# Shaping a nanobody against a gastropod beta-lactamase

A phenylalanine sits in a loop of the target, a protein from Gastropoda listed as a beta-lactamase, beside helices bearing leucines and charged side chains. This is where our binder, a nanobody, is modelled to dock. Nothing here has been tested at the bench: every structure and every change in binding is a model's prediction.

Target sequence: MLQGCHRLADFLEAVKKEFEMAATIFKTNCDNNKYGHSCFKYGNYKMVGRGGGKDIYQGLDYYLKGCEQEYIPACYNAGRLLQSEQLGSFHNPAKALHLLQHACDQKHAASCYQISGWFIKGVTGIPKDMTKAFEYSKKACDLGDCYSCSNLSQMYKKGEGVEKDAKLAEQYRRRAKELYEEMVEVRRNLELNQ

Starting nanobody: QVQLVESGGGSVQPGESLRLSCQASGRISDNLIMAWYRQAPGKQRELVARILSAGLAGYGDSAWGRFTISRDNTRNTVYLQMTSLNVEDTAVYYCNGEVYSGSTLEPRGQYWGRGTQVTVSS

Modelled complex:
Amino acid sequence: MLQGCHRLADFLEAVKKEFEMAATIFKTNCDNNKYGHSCFKYGNYKMVGRGGGKDIYQGLDYYLKGCEQEYIPACYNAGRLLQSEQLGSFHNPAKALHLLQHACDQKHAASCYQISGWFIKGVTGIPKDMTKAFEYSKKACDLGDCYSCSNLSQMYKKGEGVEKDAKLAEQYRRRAKELYEEMVEVRRNLELNQ
Amino acid sequence: QVQLVESGGGSVQPGESLRLSCQASGRISDNLIMAWYRQAPGKQRELVARILSAGLAGYGDSAWGRFTISRDNTRNTVYLQMTSLNVEDTAVYYCNGEVYSGSTLEPRGQYWGRGTQVTVSS
Repeated sequence: MLQGCHRLADFLEAVKKEFEMAATIFKTNCDNNKYGHSCFKYGNYKMVGRGGGKDIYQGLDYYLKGCEQEYIPACYNAGRLLQSEQLGSFHNPAKALHLLQHACDQKHAASCYQISGWFIKGVTGIPKDMTKAFEYSKKACDLGDCYSCSNLSQMYKKGEGVEKDAKLAEQYRRRAKELYEEMVEVRRNLELNQ
Repeated sequence: QVQLVESGGGSVQPGESLRLSCQASGRISDNLIMAWYRQAPGKQRELVARILSAGLAGYGDSAWGRFTISRDNTRNTVYLQMTSLNVEDTAVYYCNGEVYSGSTLEPRGQYWGRGTQVTVSS
């Protein structure tokens, strides 16, 4: 039932373009059946106003519900939103970091990369910390994120967050290039098949 | 069609604590942002705290660090735990439920309780 209702909504969205009905089924399946992927889909609809009006608070609320059910992309989206000062009283950098750390621990590469970016730059409520930036860049690079491998190369080159090492800097630069070329090839193939 | 009834108000001395409750007549779970507002004599109504249906809380400046909002969806109840009260917290406290803006199923709207008086004085 849970997966069946979700697949019906996916069909209505992708084939019939009946976004209002798809949104209703995603929301109902999230609310009544606690199906995390449906929670995530409804969150997406609210973020862009598909199948109804746009509402970033409802989008966040449904991403949080999806994350509670261990649908990891929802944790990622909720965490990114919680760092936004546009949320006013709901802005919560500590929870943002917590949710992305959870997603990163579950091998979600983009979450590891996002955390590393916050520690490299320093953002509201998450001060710059190059030691933690290295840690999360390493996790993301090991998961295949090319941008994180590029950041690691620079960290080894400059000795930021890790002892300077020109050999490892070059090694990670080449790894970043390899991963980037693989990413470009995958995107090209998806575009040709659409 | 949600009715909100506040309780737990009263008179207390500075430094004391008070717990407000808001009982809803209908289900408050998935469609409402629940909140507490307050209005002191001669002042405009101000946000004290909000809570999403997933449980994420947000606080107004006056409440930060001293007040805690929570919700118990099984009892259809929202709470405001207030600590370290001072005279400036004297106000009528209102429970509020707001239907999520832009919902395809629930028109935008708000539900208000009648308020409960909190008085902090020596």

Numbering runs sequentially along each chain, not by an antibody scheme. Of the binding loops, CDR1 starts near target D31 and Y57, CDR2 spans target F90 and the helix carrying D61, and CDR3 reaches target D55. Each mutant is made from, and compared with, the best design so far, called the template.

## 1. N31D and A54H

What happens with an acid in CDR1 and a histidine in CDR2? Predicted affinity falls steeply, and the mutant cannot be placed reliably. Binder N31 only grazes target K27, whereas A54 nestles against target L64 and K65 and hydrogen-bonds to D61 through its backbone. A ring may crowd that spot, though either mutation could be responsible.

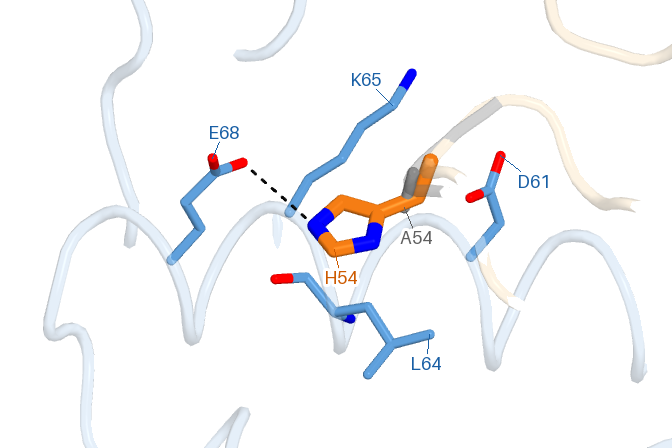
A54H is shown with target D61, L64, K65 and E68, with the old side chain gray, the new one orange and target residues blue. These views use one predicted model apiece and draw its polar contacts as dashes; the text goes by what most predictions agree on, which may be fewer bonds.

## 2. D30S and R50I

How does trading two charged residues for neutral ones work out? It brings a large fall in predicted affinity, with no dependable docking. D30S removes a CDR1 charge lying near the like charge of target D31, which looks harmless. R50I is the likelier culprit, since the CDR2 arginine hydrogen-bonds to target S89 and lies against F90, and isoleucine has no polar tip.

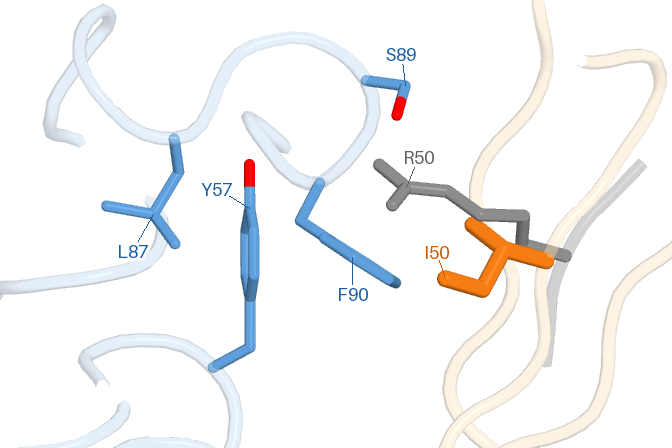
R50I is shown with target Y57, L87, S89 and F90.

## 3. A57M and S103F

What do larger hydrophobic side chains do in CDR2 and CDR3? Predicted affinity falls far below the template's, and the binding mode becomes uncertain. Binder A57 only brushes target S89 and F90, and S103 has no lasting partner, so lost contacts do not explain this result.

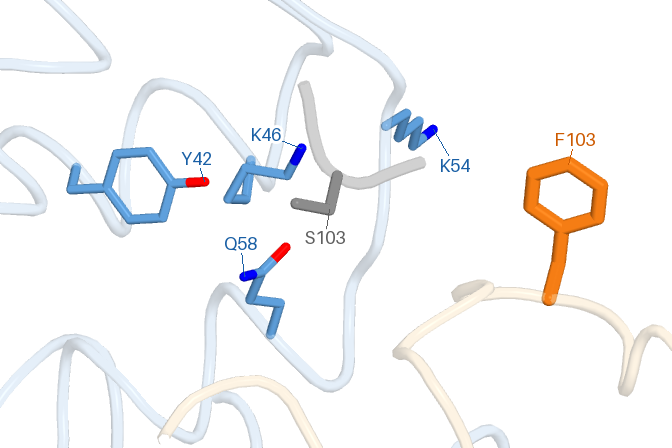
S103F, laid onto the template's pose, appears with target Y42, K46, K54 and Q58.

## 4. G58Y

Can tyrosine take the place of a CDR2 glycine? Predicted affinity drops sharply, leaving no trustworthy complex. Binder G58 skims target S89 and F90. There may be no room for a ring here, or the nanobody may need glycine's backbone freedom.

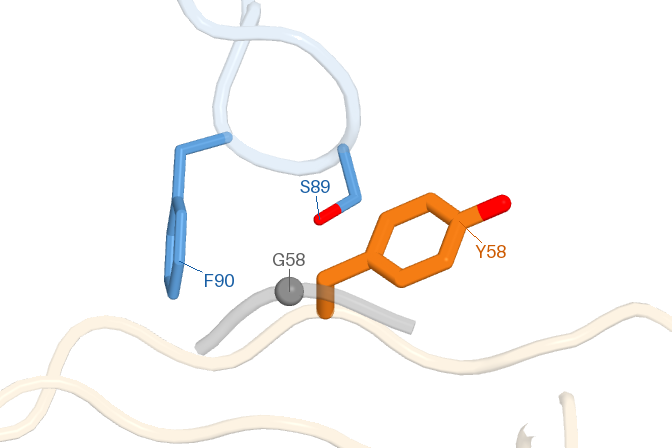
G58Y is shown beside target S89 and F90.

## 5. D30N

What if the CDR1 aspartate becomes its amide? Predicted affinity rises, and D30N enters the template. Binder D30 places a negative charge near target D31, whereas N30 rests against that helix residue and hydrogen-bonds to it. Asparagine has nearly the same shape but can donate a hydrogen bond, which plausibly turns repulsion into attraction. Binder L56 also gains contact with target L60.

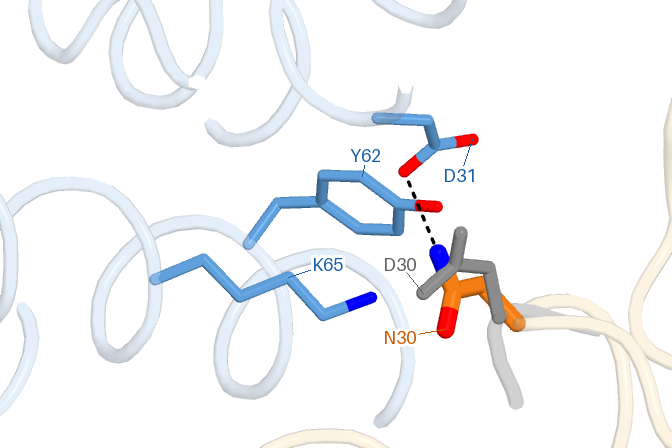
D30N is shown with target D31, Y62 and K65.

## 6. L56V and A57I

Suppose one CDR2 side chain shrinks while its neighbour grows: what follows? Predicted affinity falls a long way, and no clear pose emerges. Binder L56 sits among target L60, L64, L82, F90 and K95. Valine may be too short for this largely hydrophobic patch, or isoleucine too bulky beside target S89 and F90.

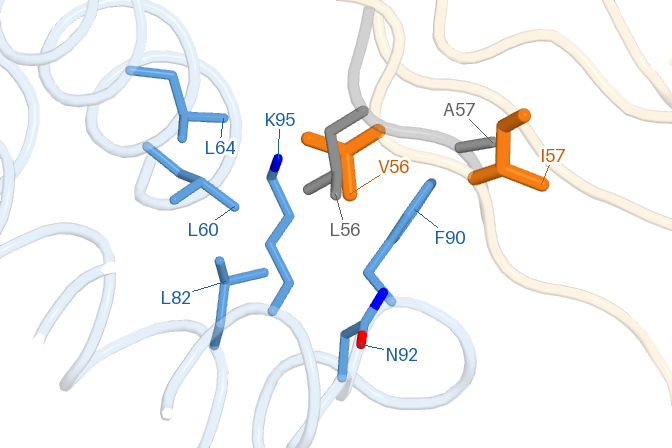
L56V and A57I appear with target L60, L64, L82, F90, N92 and K95.

## 7. R50P and A57S

How does CDR2 take a proline and a serine? The fall in predicted affinity is large, and the docking is unreliable. Proline cannot reproduce the arginine's hydrogen bond to target S89 and may distort the backbone. A contribution from serine, at a position facing the same target loop, cannot be excluded.

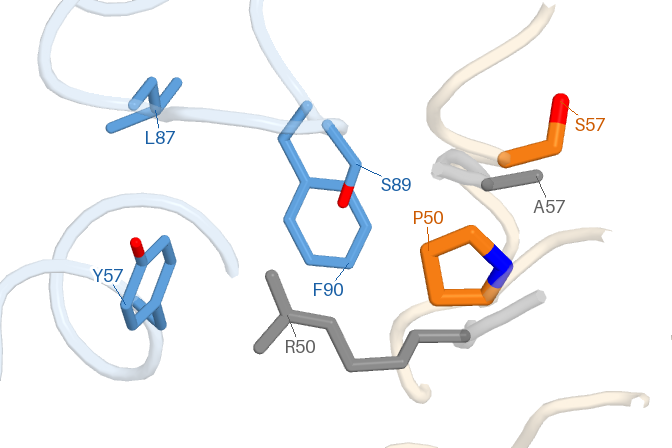
R50P and A57S appear with target Y57, L87, S89 and F90.

## 8. L56S and S101M

What comes of making CDR2 more polar and CDR3 more hydrophobic? Predicted affinity falls heavily, with no convincing placement. In this template, binder S101 only grazes target K46 and D55. Suspicion therefore leans toward L56S, as serine is probably too small to cover the target's leucines and F90.

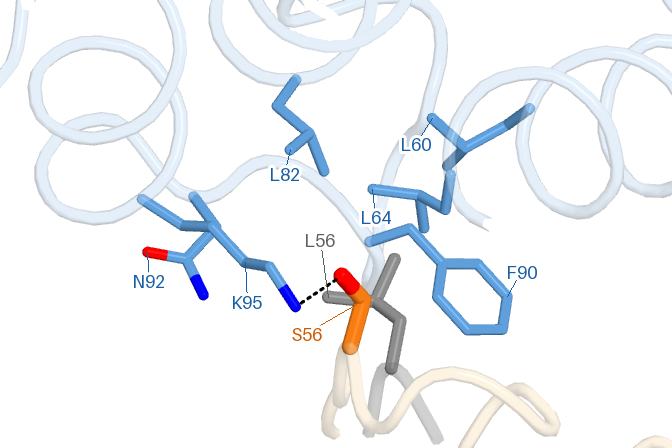
L56S is shown with target L60, L64, L82, F90, N92 and K95.

## 9. R50V and S53H

Do valine and histidine suit these CDR2 positions? Predicted affinity plunges, and the pose is unresolved. The mutations remove both the arginine that meets target S89 and F90 and the serine hydroxyl that hydrogen-bonds to target D61 and K65. Either loss could matter.

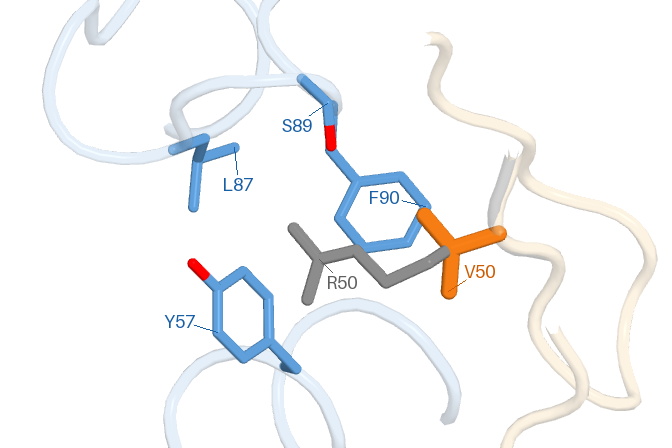
R50V, laid onto the template's pose, appears with target Y57, L87, S89 and F90.

## 10. L52R

What does arginine do in place of this CDR2 leucine? It sends predicted affinity far down, and no reliable complex forms in the model. Binder L52 lies against target L60, D61 and F90. Although arginine could in principle pair with the aspartate, a long, charged side chain probably fits poorly between the hydrophobic neighbours.

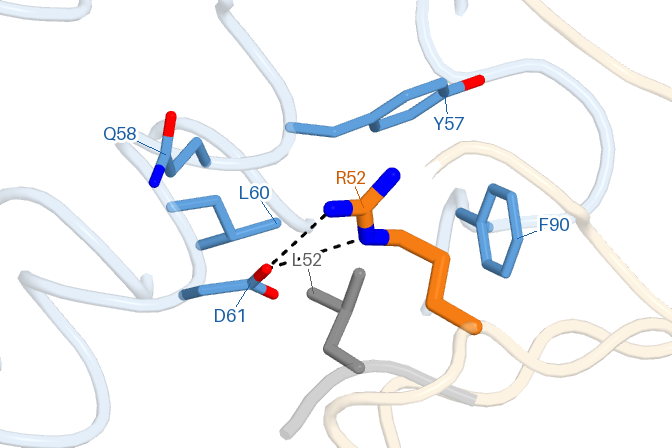
L52R is shown with target Y57, Q58, L60, D61 and F90.

## 11. S101K

How does a positive charge in CDR3 fare? Predicted affinity holds about level, so the template stays. Serine's faint contact with target K46 and D55 gives way to lysine's faint contact with Q58. Elsewhere, binder L32 settles against target Q58 and D61, perhaps offsetting the hydrogen bonds lost from binder N30 to target D31 and from binder S53 to target D61. Binder L56 also leaves target L60.

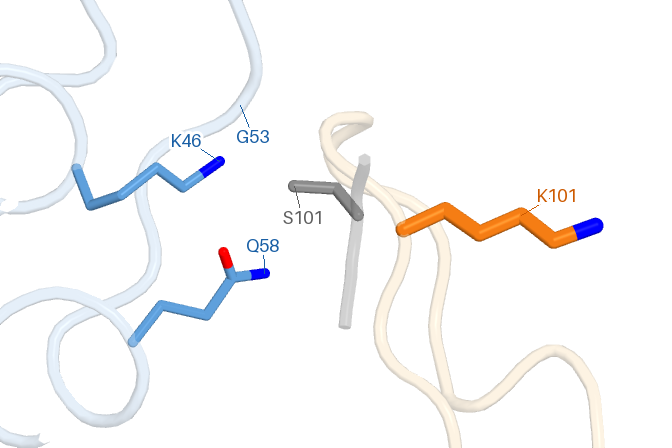
S101K is shown with target K46, G53 and Q58.

## 12. A54S and T104S

What about a new serine in each of CDR2 and CDR3? Predicted affinity rises, and both are carried forward. Binder S54 keeps alanine's backbone bond to target D61 and its contact with L64 and K65, while adding a side-chain hydrogen bond to D61. Position 104, previously without a steady partner, merely brushes target E20.

Binder N31, I33 and S101 also gain contact with target Q58, F90 and G53, respectively. A small hydroxyl beside a carboxylate is an appealing explanation, but neither mutation is tested alone.

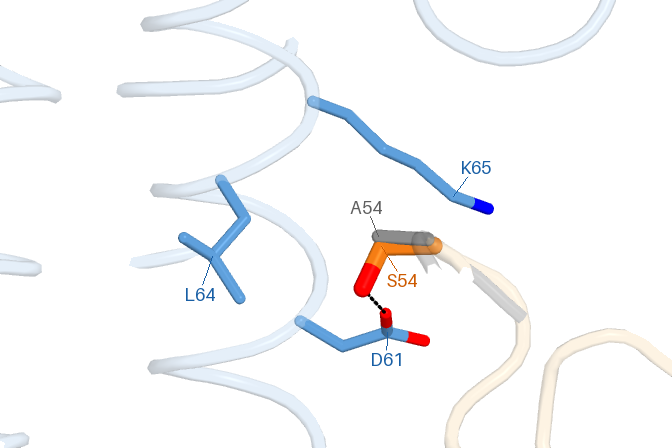
A54S is shown with target D61, L64 and K65.

## 13. N31Q

What is the effect of lengthening a CDR1 amide by one carbon? Predicted affinity falls. Binder N31 touches and hydrogen-bonds to target Q58, while Q31 finds no stable partner, and binder S101 loses contact with target G53. Since the functional group is unchanged, reach or added flexibility is the likely cause.

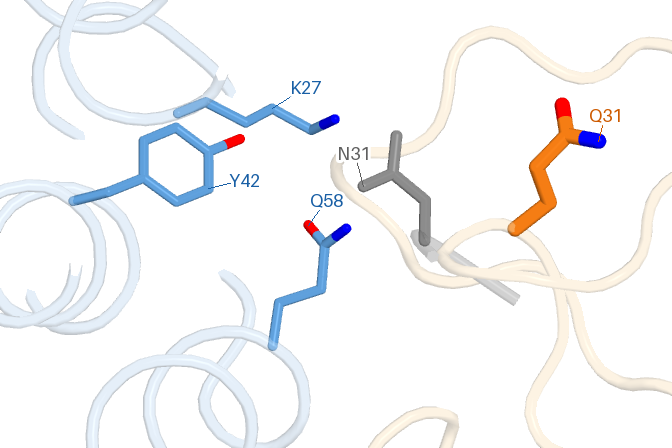
N31Q is shown with target K27, Y42 and Q58.

## 14. L56H

Can histidine replace leucine at this CDR2 position? Predicted affinity rises, making this mutant the template. H56 retains contact with target L64, L82, F90 and K95, and adds hydrogen bonds to K95 and the backbone of F90. Contact with target L60 goes, as does binder N31's packing against target Q58. The ring seems large enough to cover most of the patch while its nitrogens engage the polar rim, a combination neither valine nor serine offers.

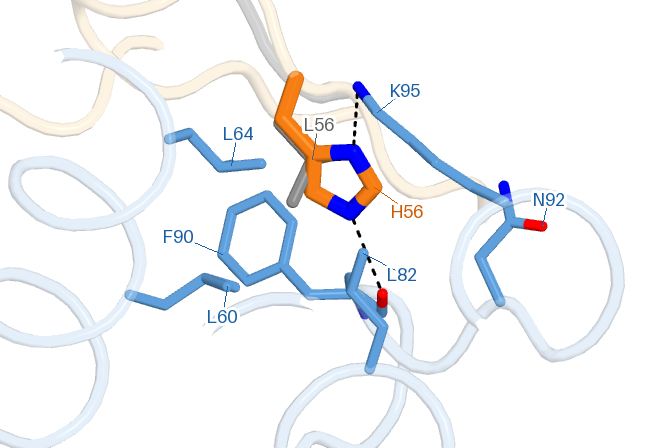
L56H is shown with target L60, L64, L82, F90, N92 and K95.

## 15. H56L and S101K

What if leucine returns, accompanied by lysine in CDR3? Predicted affinity falls sharply. Binder L56 regains target L60 but gives up the hydrogen bonds to F90 and K95. K101 keeps serine's backbone bond and contact with target D55. New packing of binder S54 against target L64, and binder Y100 against target D55 and Q58, does not compensate. Given the earlier single mutations, losing histidine is the likelier cause.

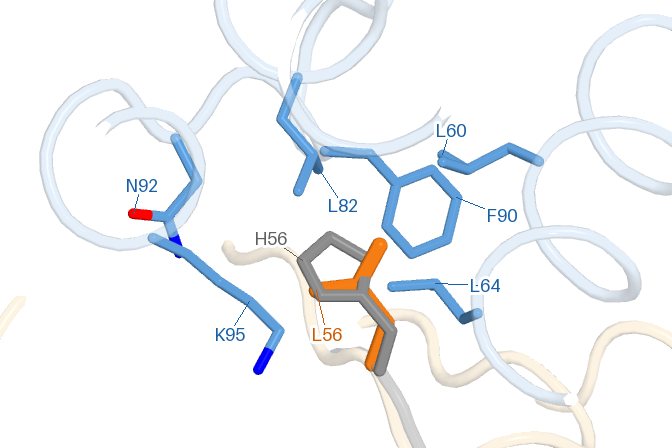
H56L is shown with target L60, L64, L82, F90, N92 and K95.

## 16. S53R

How does arginine compare with serine in the middle of CDR2? Predicted affinity falls by a wide margin. The backbone bond to target D61 survives, but the side-chain bonds to D61 and K65 vanish. Binder I33 loses target F90, S54 loses target K65, and S101 loses its backbone bond to target D55, although binder N31 and S54 gain packing on target Q58 and D61. A short hydroxyl can both donate to an acid and accept from a lysine, which is probably why arginine cannot substitute.

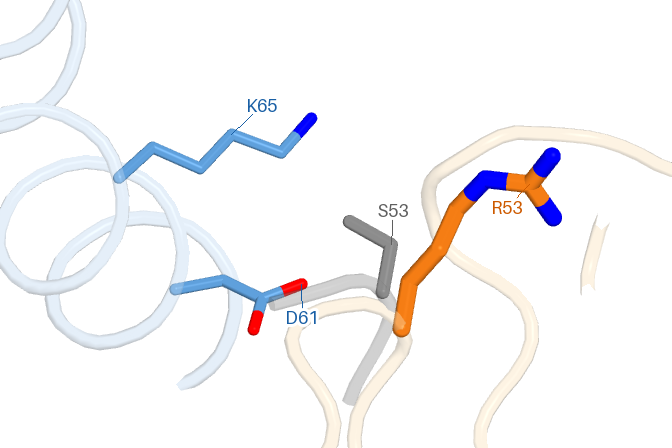
S53R is shown with target D61 and K65.

## 17. S101K and G102S

What happens when the CDR3 lysine comes with a serine next door? Predicted affinity rises, and both mutations are kept. The backbone of K101 still bonds to target D55 and now also to K46, though serine's packing on D55 is gone. Where G102 has no steady contact, S102 makes a backbone-to-backbone hydrogen bond with target G53. Binder N31 gains a hydrogen bond to target K27, and binder N30 and R50 settle against target D31 and Y57.

The new CDR3 bonds use the main chain, suggesting a better loop shape. S101K alone makes little difference on an earlier template, so G102S or the pairing may be responsible.

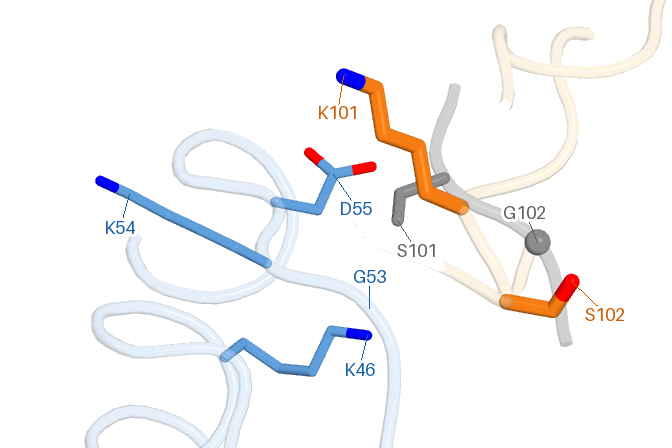
S101K and G102S appear with target K46, G53, K54 and D55.

## The resulting nanobody

Mutant 17 is the best design overall, with predicted affinity far above the start and a confidently modelled interface. It carries D30N, A54S, L56H, S101K, G102S and T104S.

Final sequence: QVQLVESGGGSVQPGESLRLSCQASGRISNNLIMAWYRQAPGKQRELVARILSSGHAGYGDSAWGRFTISRDNTRNTVYLQMTSLNVEDTAVYYCNGEVYKSSSLEPRGQYWGRGTQVTVSS

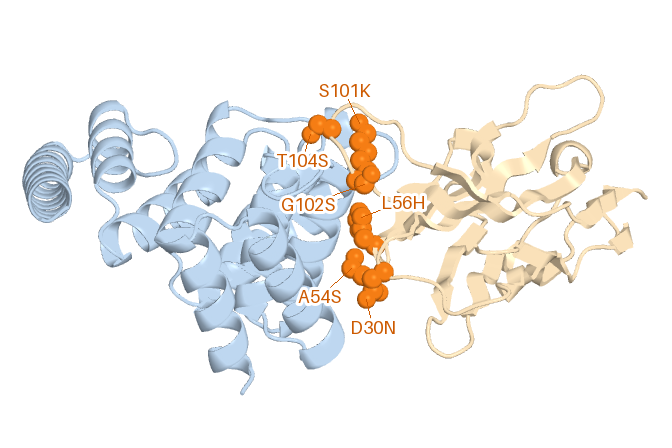
The final complex shows the target in pale blue and the binder in pale orange, with side chains that differ from the start as orange spheres.

## What this target wants from a binder

The predictions favor an interface built around CDR2. Binder R50 supplies a long, hydrogen-bonding side chain for target Y57, S89 and F90, and L52 a hydrophobic one between target L60 and F90. Small hydroxyls at binder positions 53 and 54 suit the helix bearing target D61 and K65. At binder position 56, histidine covers the leucine patch while bonding to its rim.

On the flanks, the models prefer short, neutral amides at binder positions 30 and 31, facing target D31 and K27. CDR3 meets target K46, G53 and D55 through its backbone. In the final model, binder Y100 also hydrogen-bonds to target D61, R108 forms a salt bridge with target D55, and I33 lies against target Y57 and F90, though no mutant probes these residues.

The predictions argue against an acid facing target D31, a longer amide at binder position 31, arginine at 52 or 53, and tyrosine at 58. Replacing R50, shrinking residue 56, putting a ring at 54 and enlarging A57 also look unfavorable, with less certainty because each is tried only alongside another mutation.